Mutating a nanobody against prophage Lp2 protein 12

The target was prophage Lp2 protein 12 from Lentilactobacillus.

Target sequence: MSEPVDSIIVKYQAPDGYKLVHDTDYQDFLTWKNRISIEEWTLKEFSWNVWHQRGVTRAKNFLYSHRNDLDIANGGFIDYEHTHNGWRIPSEQIQNYISKIRAREM

Starting nanobody, numbered sequentially rather than by an antibody scheme: QVQLVESGGGLVQAGGSLRLSCAASGLTVSRYNMGWFRQAPGKEREFVAAISSIGRTFYADSVKGRFTISRDNSKNTQYLQMNSLKPEDTAVYYCAAALVGPARREEKYDYWGQGTQVTVSS

Backbone model:
Amino acid sequence: MSEPVDSIIVKYQAPDGYKLVHDTDYQDFLTWKNRISIEEWTLKEFSWNVWHQRGVTRAKNFLYSHRNDLDIANGGFIDYEHTHNGWRIPSEQIQNYISKIRAREM
Amino acid sequence: QVQLVESGGGLVQAGGSLRLSCAASGLTVSRYNMGWFRQAPGKEREFVAAISSIGRTFYADSVKGRFTISRDNSKNTQYLQMNSLKPEDTAVYYCAAALVGPARREEKYDYWGQGTQVTVSS
């Protein structure tokens, strides 16, 4: 059995519902999947993804009203001191926080 | 489903060292504030140390310079290295996890271990 080379088409078929991938491609997929769990949103993305609003007023008000919890200075995960070049909002962590707040209000 | 399990407690002479471990399951330690609290008999539980999701550390004044908090994300475990132990460090030590700060406020911690006894003899 000849060794495959990158970028060639191999004549093997996967079972239905599956694809054949090289092991290094599968490891790259796992790495990418793990990186996606630490994805950061901009303020506009945060506003859109949570409230479907193109303006950022509500998102910004949320961040400042919850600053005591969210600021890295206190053990949060959002940097409030260096926002001039844009906010960086960890998407998984902020969604978990919002879910916790919404559960309390019920 | 979330479980925090402390280990490493025990009896040690004053001036000695212990390393506490907190192994987590059901949560990823790099996404949480991981903290240690302690409670001596007849006293309120007090903050000891915490490491935030971004790696920032917080210490009670009474332990600064003697205790070091760390984590190993590959093992999903946090550690508290306790050096220069004193009899007043005797307490049950609890591992805890919180989504957000403030890191020193115990009411922010949603998940708690069952505690491990640390006894420092003179």
């Amino acid at each position: 059995m000849s060794e495959p080379v990158d970028s060639i088409i191999v004549k093997y078929q996967a079972p239905d519902g599956y694809k054949l991938v090289h092991d290094t491609d599968y490891q790259d997929f796992l790495t990418w999947k793990n990186r996606i769990s630490i994805e950061e949103w901009t303020l506009k993305e945060f506003s859109w993804n949570v409230w479907h609003q193109r303006g950022v007023t509500r998102a910004k008000n949320f961040l400042y009203s919850h600053r005591n919890d969210l600021d890295i200075a206190n053990g949060g995960f959002i940097d409030y001191e260096h926002t001039h070049n844009g906010w960086r909002i960890p998407s998984e962590q902020i969604q978990n926080y919002i879910s916790k707040i919404r559960a309390r209000e019920m | 489903q979330v479980q925090l399990v402390e280990s490493g407690g025990g009896l040690v002479q004053a001036g000695g060292s212990l390393r506490l471990s907190c192994a987590a399951s059901g949560l990823t330690v790099s996404r949480y504030n991981m903290g240690w609290f302690r409670q001596a008999p007849g006293k309120e539980r007090e903050f000891v140390a915490a490491i935030s999701s971004i790696g920032r550390t917080f210490y009670a004044d009474s332990v600064k310079g003697r205790f070091t908090i760390s984590r190993d994300n590959s093992k999903n475990t946090q550690y508290l290295q306790m050096n220069s132990l004193k009899p007043e460090d005797t307490a049950v030590y609890y591992c805890a996890a919180a989504l957000v700060g403030p890191a020193r406020r115990e009411e922010k911690y949603d998940y708690w271990g069952q505690g491990t006894q640390v006894t420092v003899s003179s």

All structures here, and the effect of every mutation, came from computational prediction rather than measurement.

Design 1 made L99I, G101E and A103G in the nanobody's CDR3. In the starting baseline, L99 rested against target N96 and K100, while G101 and A103 formed backbone hydrogen bonds with target D69 and N74, respectively. The prediction read as a large loss in affinity. The variant could not be placed reliably on the target. Glutamate may have crowded a close approach between backbones, but any of the three mutations could have contributed.

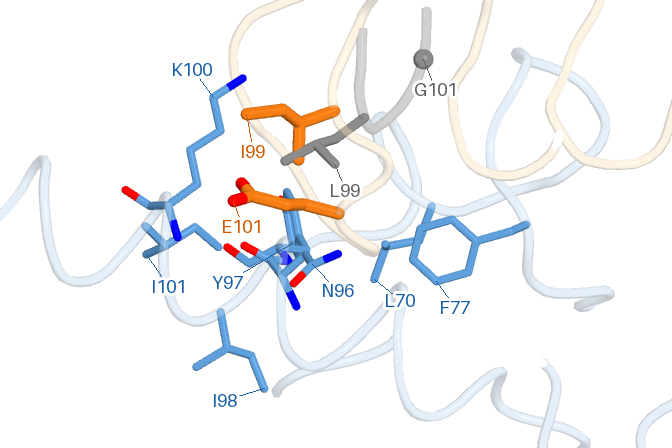
G101E and L99I overlaid on the baseline pose near target F77, N96, Y97 and K100, with old side chains gray, new ones orange and target residues blue. In every panel, a dashed line is a polar contact in that particular model; the text goes by what most predictions agree on, which may be fewer bonds.

Design 2 combined S52N in CDR2 with V100K and D110E in CDR3. S52 lay against target G75, V100 touched target D69, F77 and Y97, and D110 formed a salt bridge with target K100. Together the mutations seemed to hurt predicted binding badly. No dependable complex emerged. Burying a charged lysine beside aromatic rings could be costly, though that mutation was not tested alone.

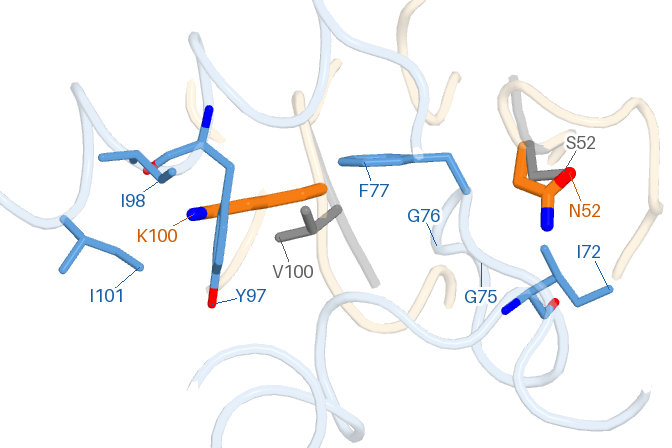
V100K and S52N overlaid on the baseline pose near target G75, F77 and Y97.

Design 3 introduced P102T, A103S and K108N in CDR3. P102 grazed target N68, D69 and N74, A103 bonded to the backbone of target N74, and K108 paired with the charge of target D69. The variant's modelled grip was far looser than before. Its position was uncertain, so the loss of proline's stiffness and of lysine's charge remained only possible explanations.

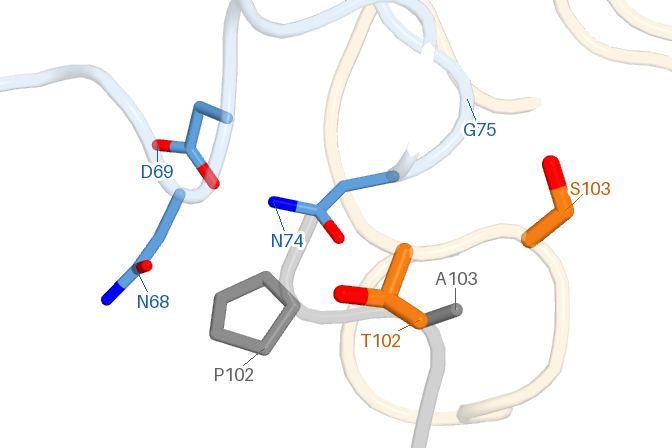
P102T and A103S beside target N68, D69, N74 and G75.

Design 4 made V100T alone, where the valine had contacted target D69, F77 and Y97. This left the predicted hold on the target tighter, and the design became the baseline. Threonine kept those contacts and added a hydrogen bond to the backbone of target D69. Nearby, binder G101 gained a backbone bond with target G75 and binder P102 settled against target D69, although binder N33 in CDR1 lost its packing against target G75. Threonine has nearly valine's shape, with a hydroxyl replacing a methyl, so it probably satisfied a polar backbone group while still fitting beside the rings.

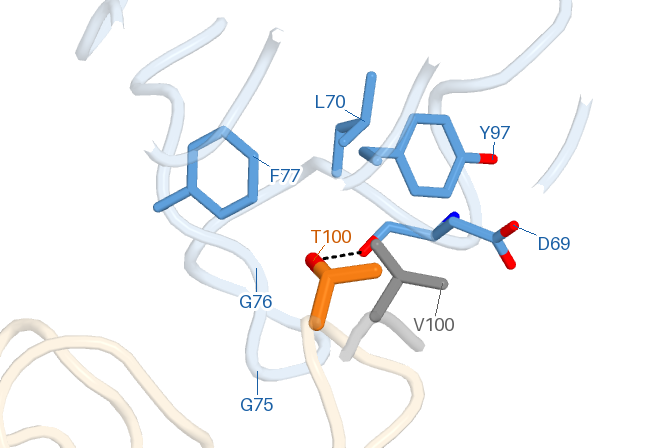
V100T among target D69, G75, F77 and Y97.

Design 5 made S53H in CDR2 of the baseline, which now carried V100T. The serine had hydrogen-bonded to target Q93. The computed verdict was a steep drop in affinity. No trustworthy pose was found, perhaps because histidine's broad ring could not fit where the small hydroxyl had bonded.

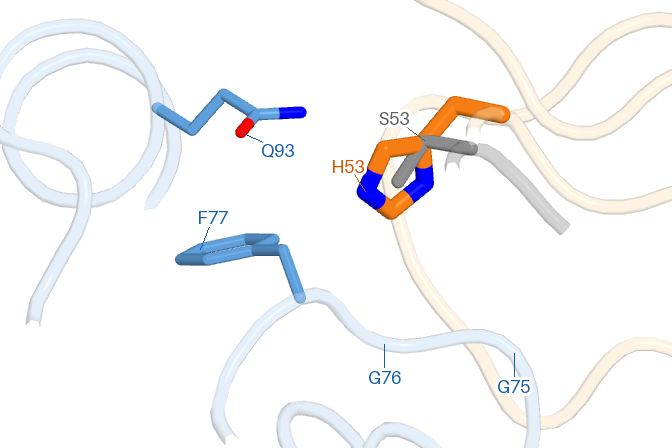
S53H near target G75, G76, F77 and Q93.

Design 6 combined R56P, G101A and P102R. R56 in CDR2 leaned on target A73, G101 bonded to the backbones of target D69 and G75, and P102 touched target N68 and D69. In the model, this set appeared very harmful to binding. The nanobody had no settled placement. Adding one proline, removing another and replacing a glycine could each have altered the shapes available to the loops.

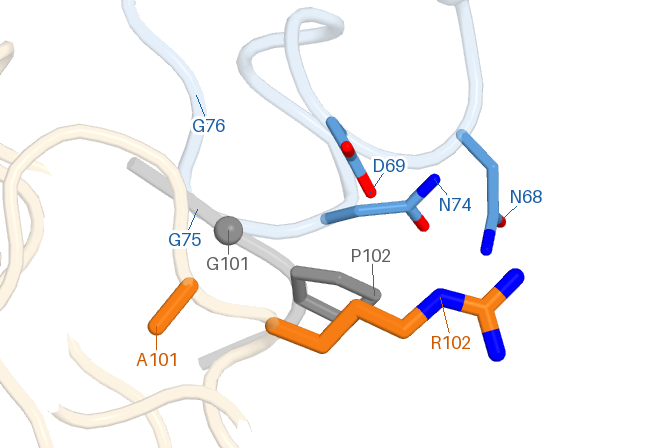
P102R and G101A overlaid on the baseline pose near target N68, D69 and G75.

Design 7 carried S30R, R56A and F58L. S30 in CDR1 had no consistent partner, R56 touched target A73, and F58 in CDR2 covered target A73, N74 and G75. The expected grip was much weaker than the baseline's. New contacts could not be assigned. A flat ring suits an exposed stretch of backbone, so losing phenylalanine may have mattered, but its share could not be separated out.

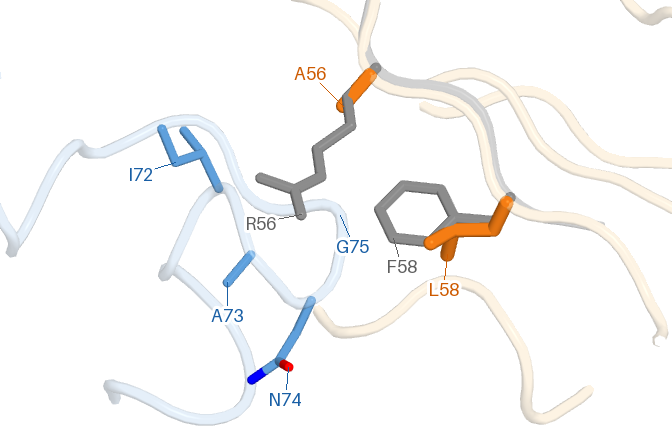
F58L and R56A overlaid on the baseline pose near target I72, A73, N74 and G75.

Design 8 made only P102L, replacing the proline that sat against target N68 and D69. It left the predicted hold far looser, with no reliable bound arrangement. Since leucine is also nonpolar, proline's compact shape or its restraint on the CDR3 backbone was probably what counted.

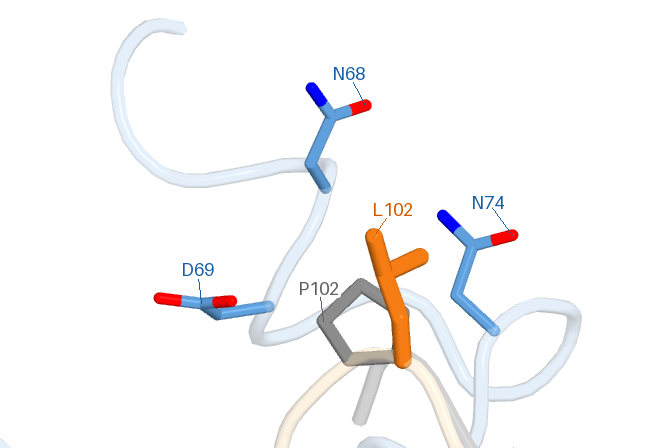
P102L beside target N68, D69 and N74.

Design 9 made S52N by itself, at the serine lying against target G75. The prediction pointed to a large loss in affinity, and the complex was poorly defined. This mutation was therefore damaging even without its companions from design 2. There was probably too little room for an amide against the target's glycine loop.

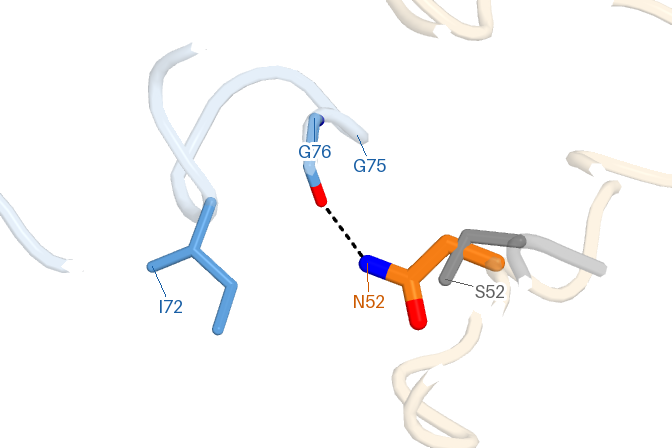
S52N near target I72, G75 and G76.

Design 10 changed the same serine beside target G75, this time as S52G. It seemed to hurt predicted binding, though less severely. Glycine made no lasting contact, and binder P102 lost its packing against target D69. Taken with S52N, this suggested that serine was about the size of the available space.

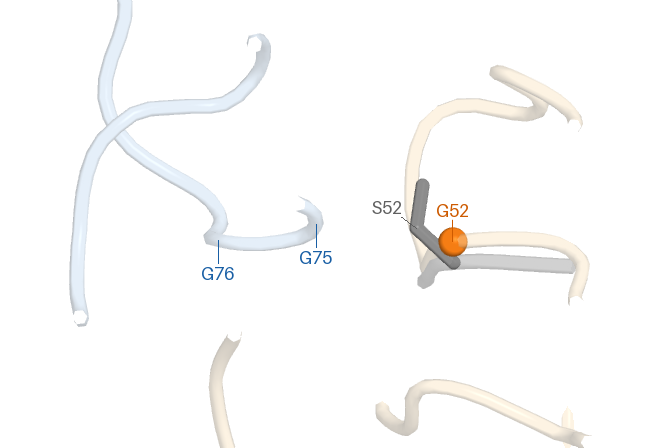
S52G beside target G75 and G76.

Design 11 combined F58S, T100Y and G101H. F58 covered target A73 through G75, T100 bonded to target D69 and touched target F77 and Y97, and G101 met the backbones of target D69 and G75. The computed grip was far looser than before. No convincing pose remained. Removing a ring from CDR2 while crowding CDR3 with new ones could have spoiled the fit in both places.

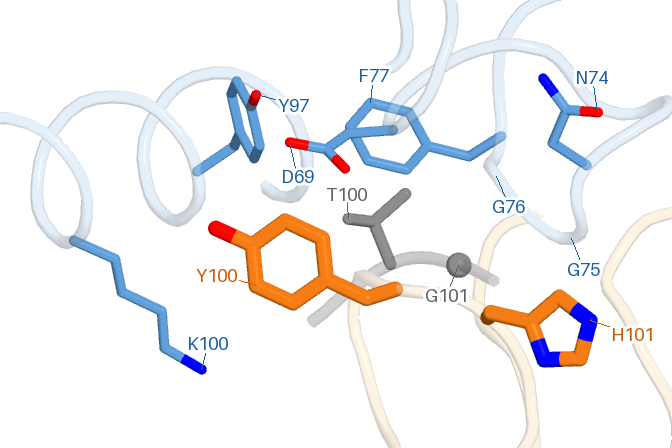
T100Y and G101H among target D69, G75, F77 and Y97.

Design 12 made S53I, L99G and T100P. S53 had bonded to target Q93, L99 had touched target N96 and K100, and T100 had engaged target D69, F77 and Y97. The mutations left the modelled hold looser than the baseline's. I53 and P100 both contacted target F77, but the old hydrogen bonds were gone, and G99 only brushed target K100. Binder R31 in CDR1 also lost its backbone bond to target Q93, and binder P102 its packing on target D69. Nonpolar contact apparently did not repay these losses.

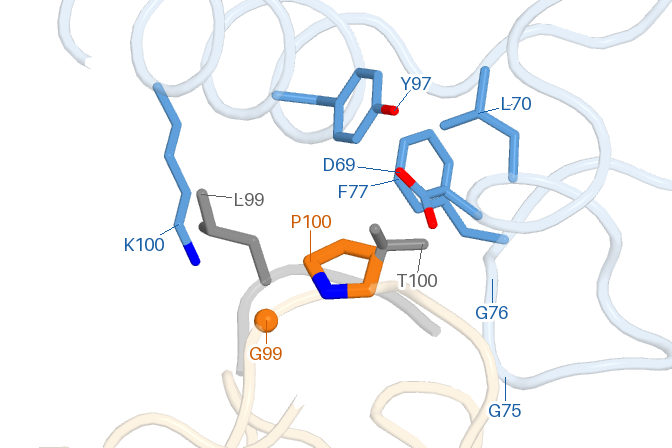
T100P and L99G near target D69, F77, Y97 and K100.

Design 13 carried S30N, I54V and R105Q, one in each CDR. S30 had no regular contact, I54 lay against target I72 and F77, and R105 skimmed target N68. The prediction read as a gain in affinity, and all three joined V100T in the baseline. Each new residue had the same contacts, or lack of them, as its predecessor, so the contacts did not explain the gain, and no single mutation could be credited.

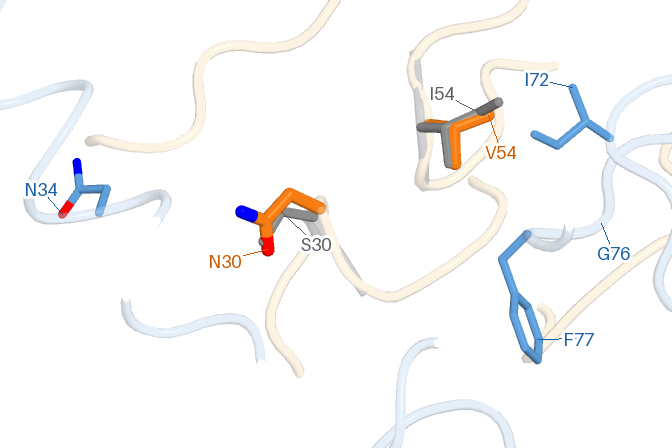
I54V and S30N with target N34, I72, G76 and F77.

Design 14 made K108W on this baseline. The lysine formed a salt bridge with target D69 but also sat near the positive charge of target R104. The mutation appeared to damage predicted binding greatly. Tryptophan touched target D69, Y97, K100 and R104 and made a backbone hydrogen bond to target K100. However, the salt bridge vanished, as did the packing of binder L99 on target K100 and binder T100 on target D69, and the bond from binder G101 to target G75. The bulky ring probably gained its contacts by displacing the rest of CDR3.

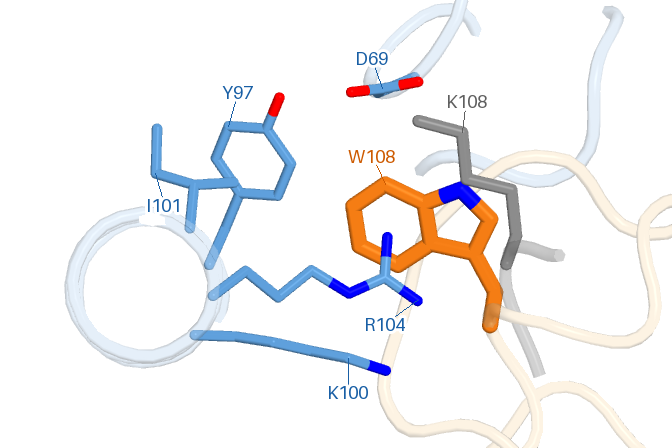
K108W among target D69, Y97, K100 and R104.

Design 15 combined T100I, G101V and K108R. All three original residues engaged target D69, with T100 also touching target F77 and Y97 and G101 bonding to target G75. The predicted grip was much looser, and the pose was unresolved. Arginine preserved the charge, so the missing hydroxyl or the branched replacement for glycine seemed likelier causes, though neither was isolated.

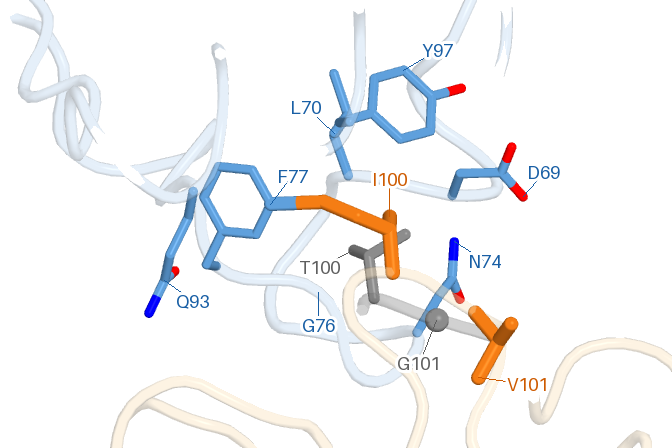
T100I and G101V near target D69, N74, F77 and Y97.

Design 16 made G101H alone, at the glycine bonded to the backbones of target D69 and G75. It left the computed hold far looser, with no credible placement on the target. Every design that replaced this glycine fared very poorly, and here no other mutation shared the blame. The loop probably needed glycine's small size or unusual backbone angles to approach so closely.

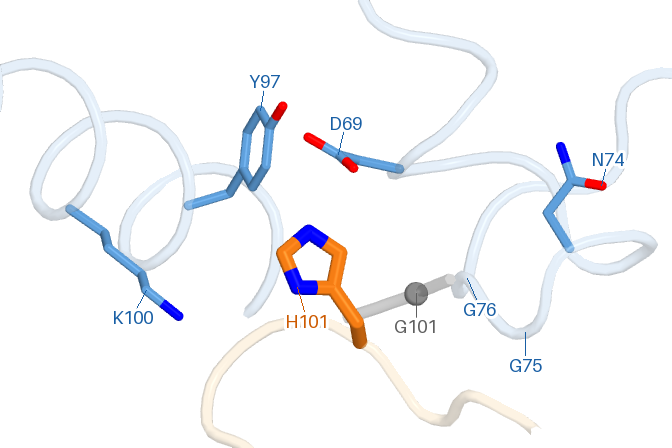
G101H near target D69, N74, G75 and Y97.

The best overall was design 13, carrying S30N, I54V, V100T and R105Q. It had a confidently modelled interface and was predicted to bind far better than the starting nanobody.

Final sequence: QVQLVESGGGLVQAGGSLRLSCAASGLTVNRYNMGWFRQAPGKEREFVAAISSVGRTFYADSVKGRFTISRDNSKNTQYLQMNSLKPEDTAVYYCAAALTGPARQEEKYDYWGQGTQVTVSS

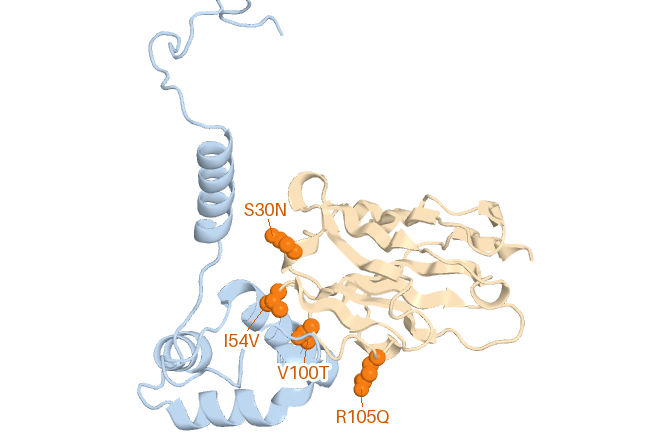
The whole final complex, with the target pale blue, the binder pale orange and side chains that differ from the start as orange spheres.

The predictions favored a CDR3 fitted closely to target D69, N74 and G75. On the binder, that meant threonine at 100 to combine a hydrogen bond with packing on target F77 and Y97, glycine at 101, and proline at 102. Binder L99 supplied nonpolar packing, A103 a backbone bond, and K108 and D110 charges opposite to target D69 and K100, although of these only K108 was changed alone.

In CDR2, the predictions favored small serines at 52 and 53, facing target G75 and Q93. The best design also had nonpolar V54 against target I72 and F77 and aromatic F58 over target A73 through G75, while the unmutated R31 of CDR1 engaged target I38, E92 and Q93. The changes to avoid were larger side chains at binder positions 52, 53, 101 and 102, removal of the side chain at 52, and a bulky ring in place of the salt bridge at 108.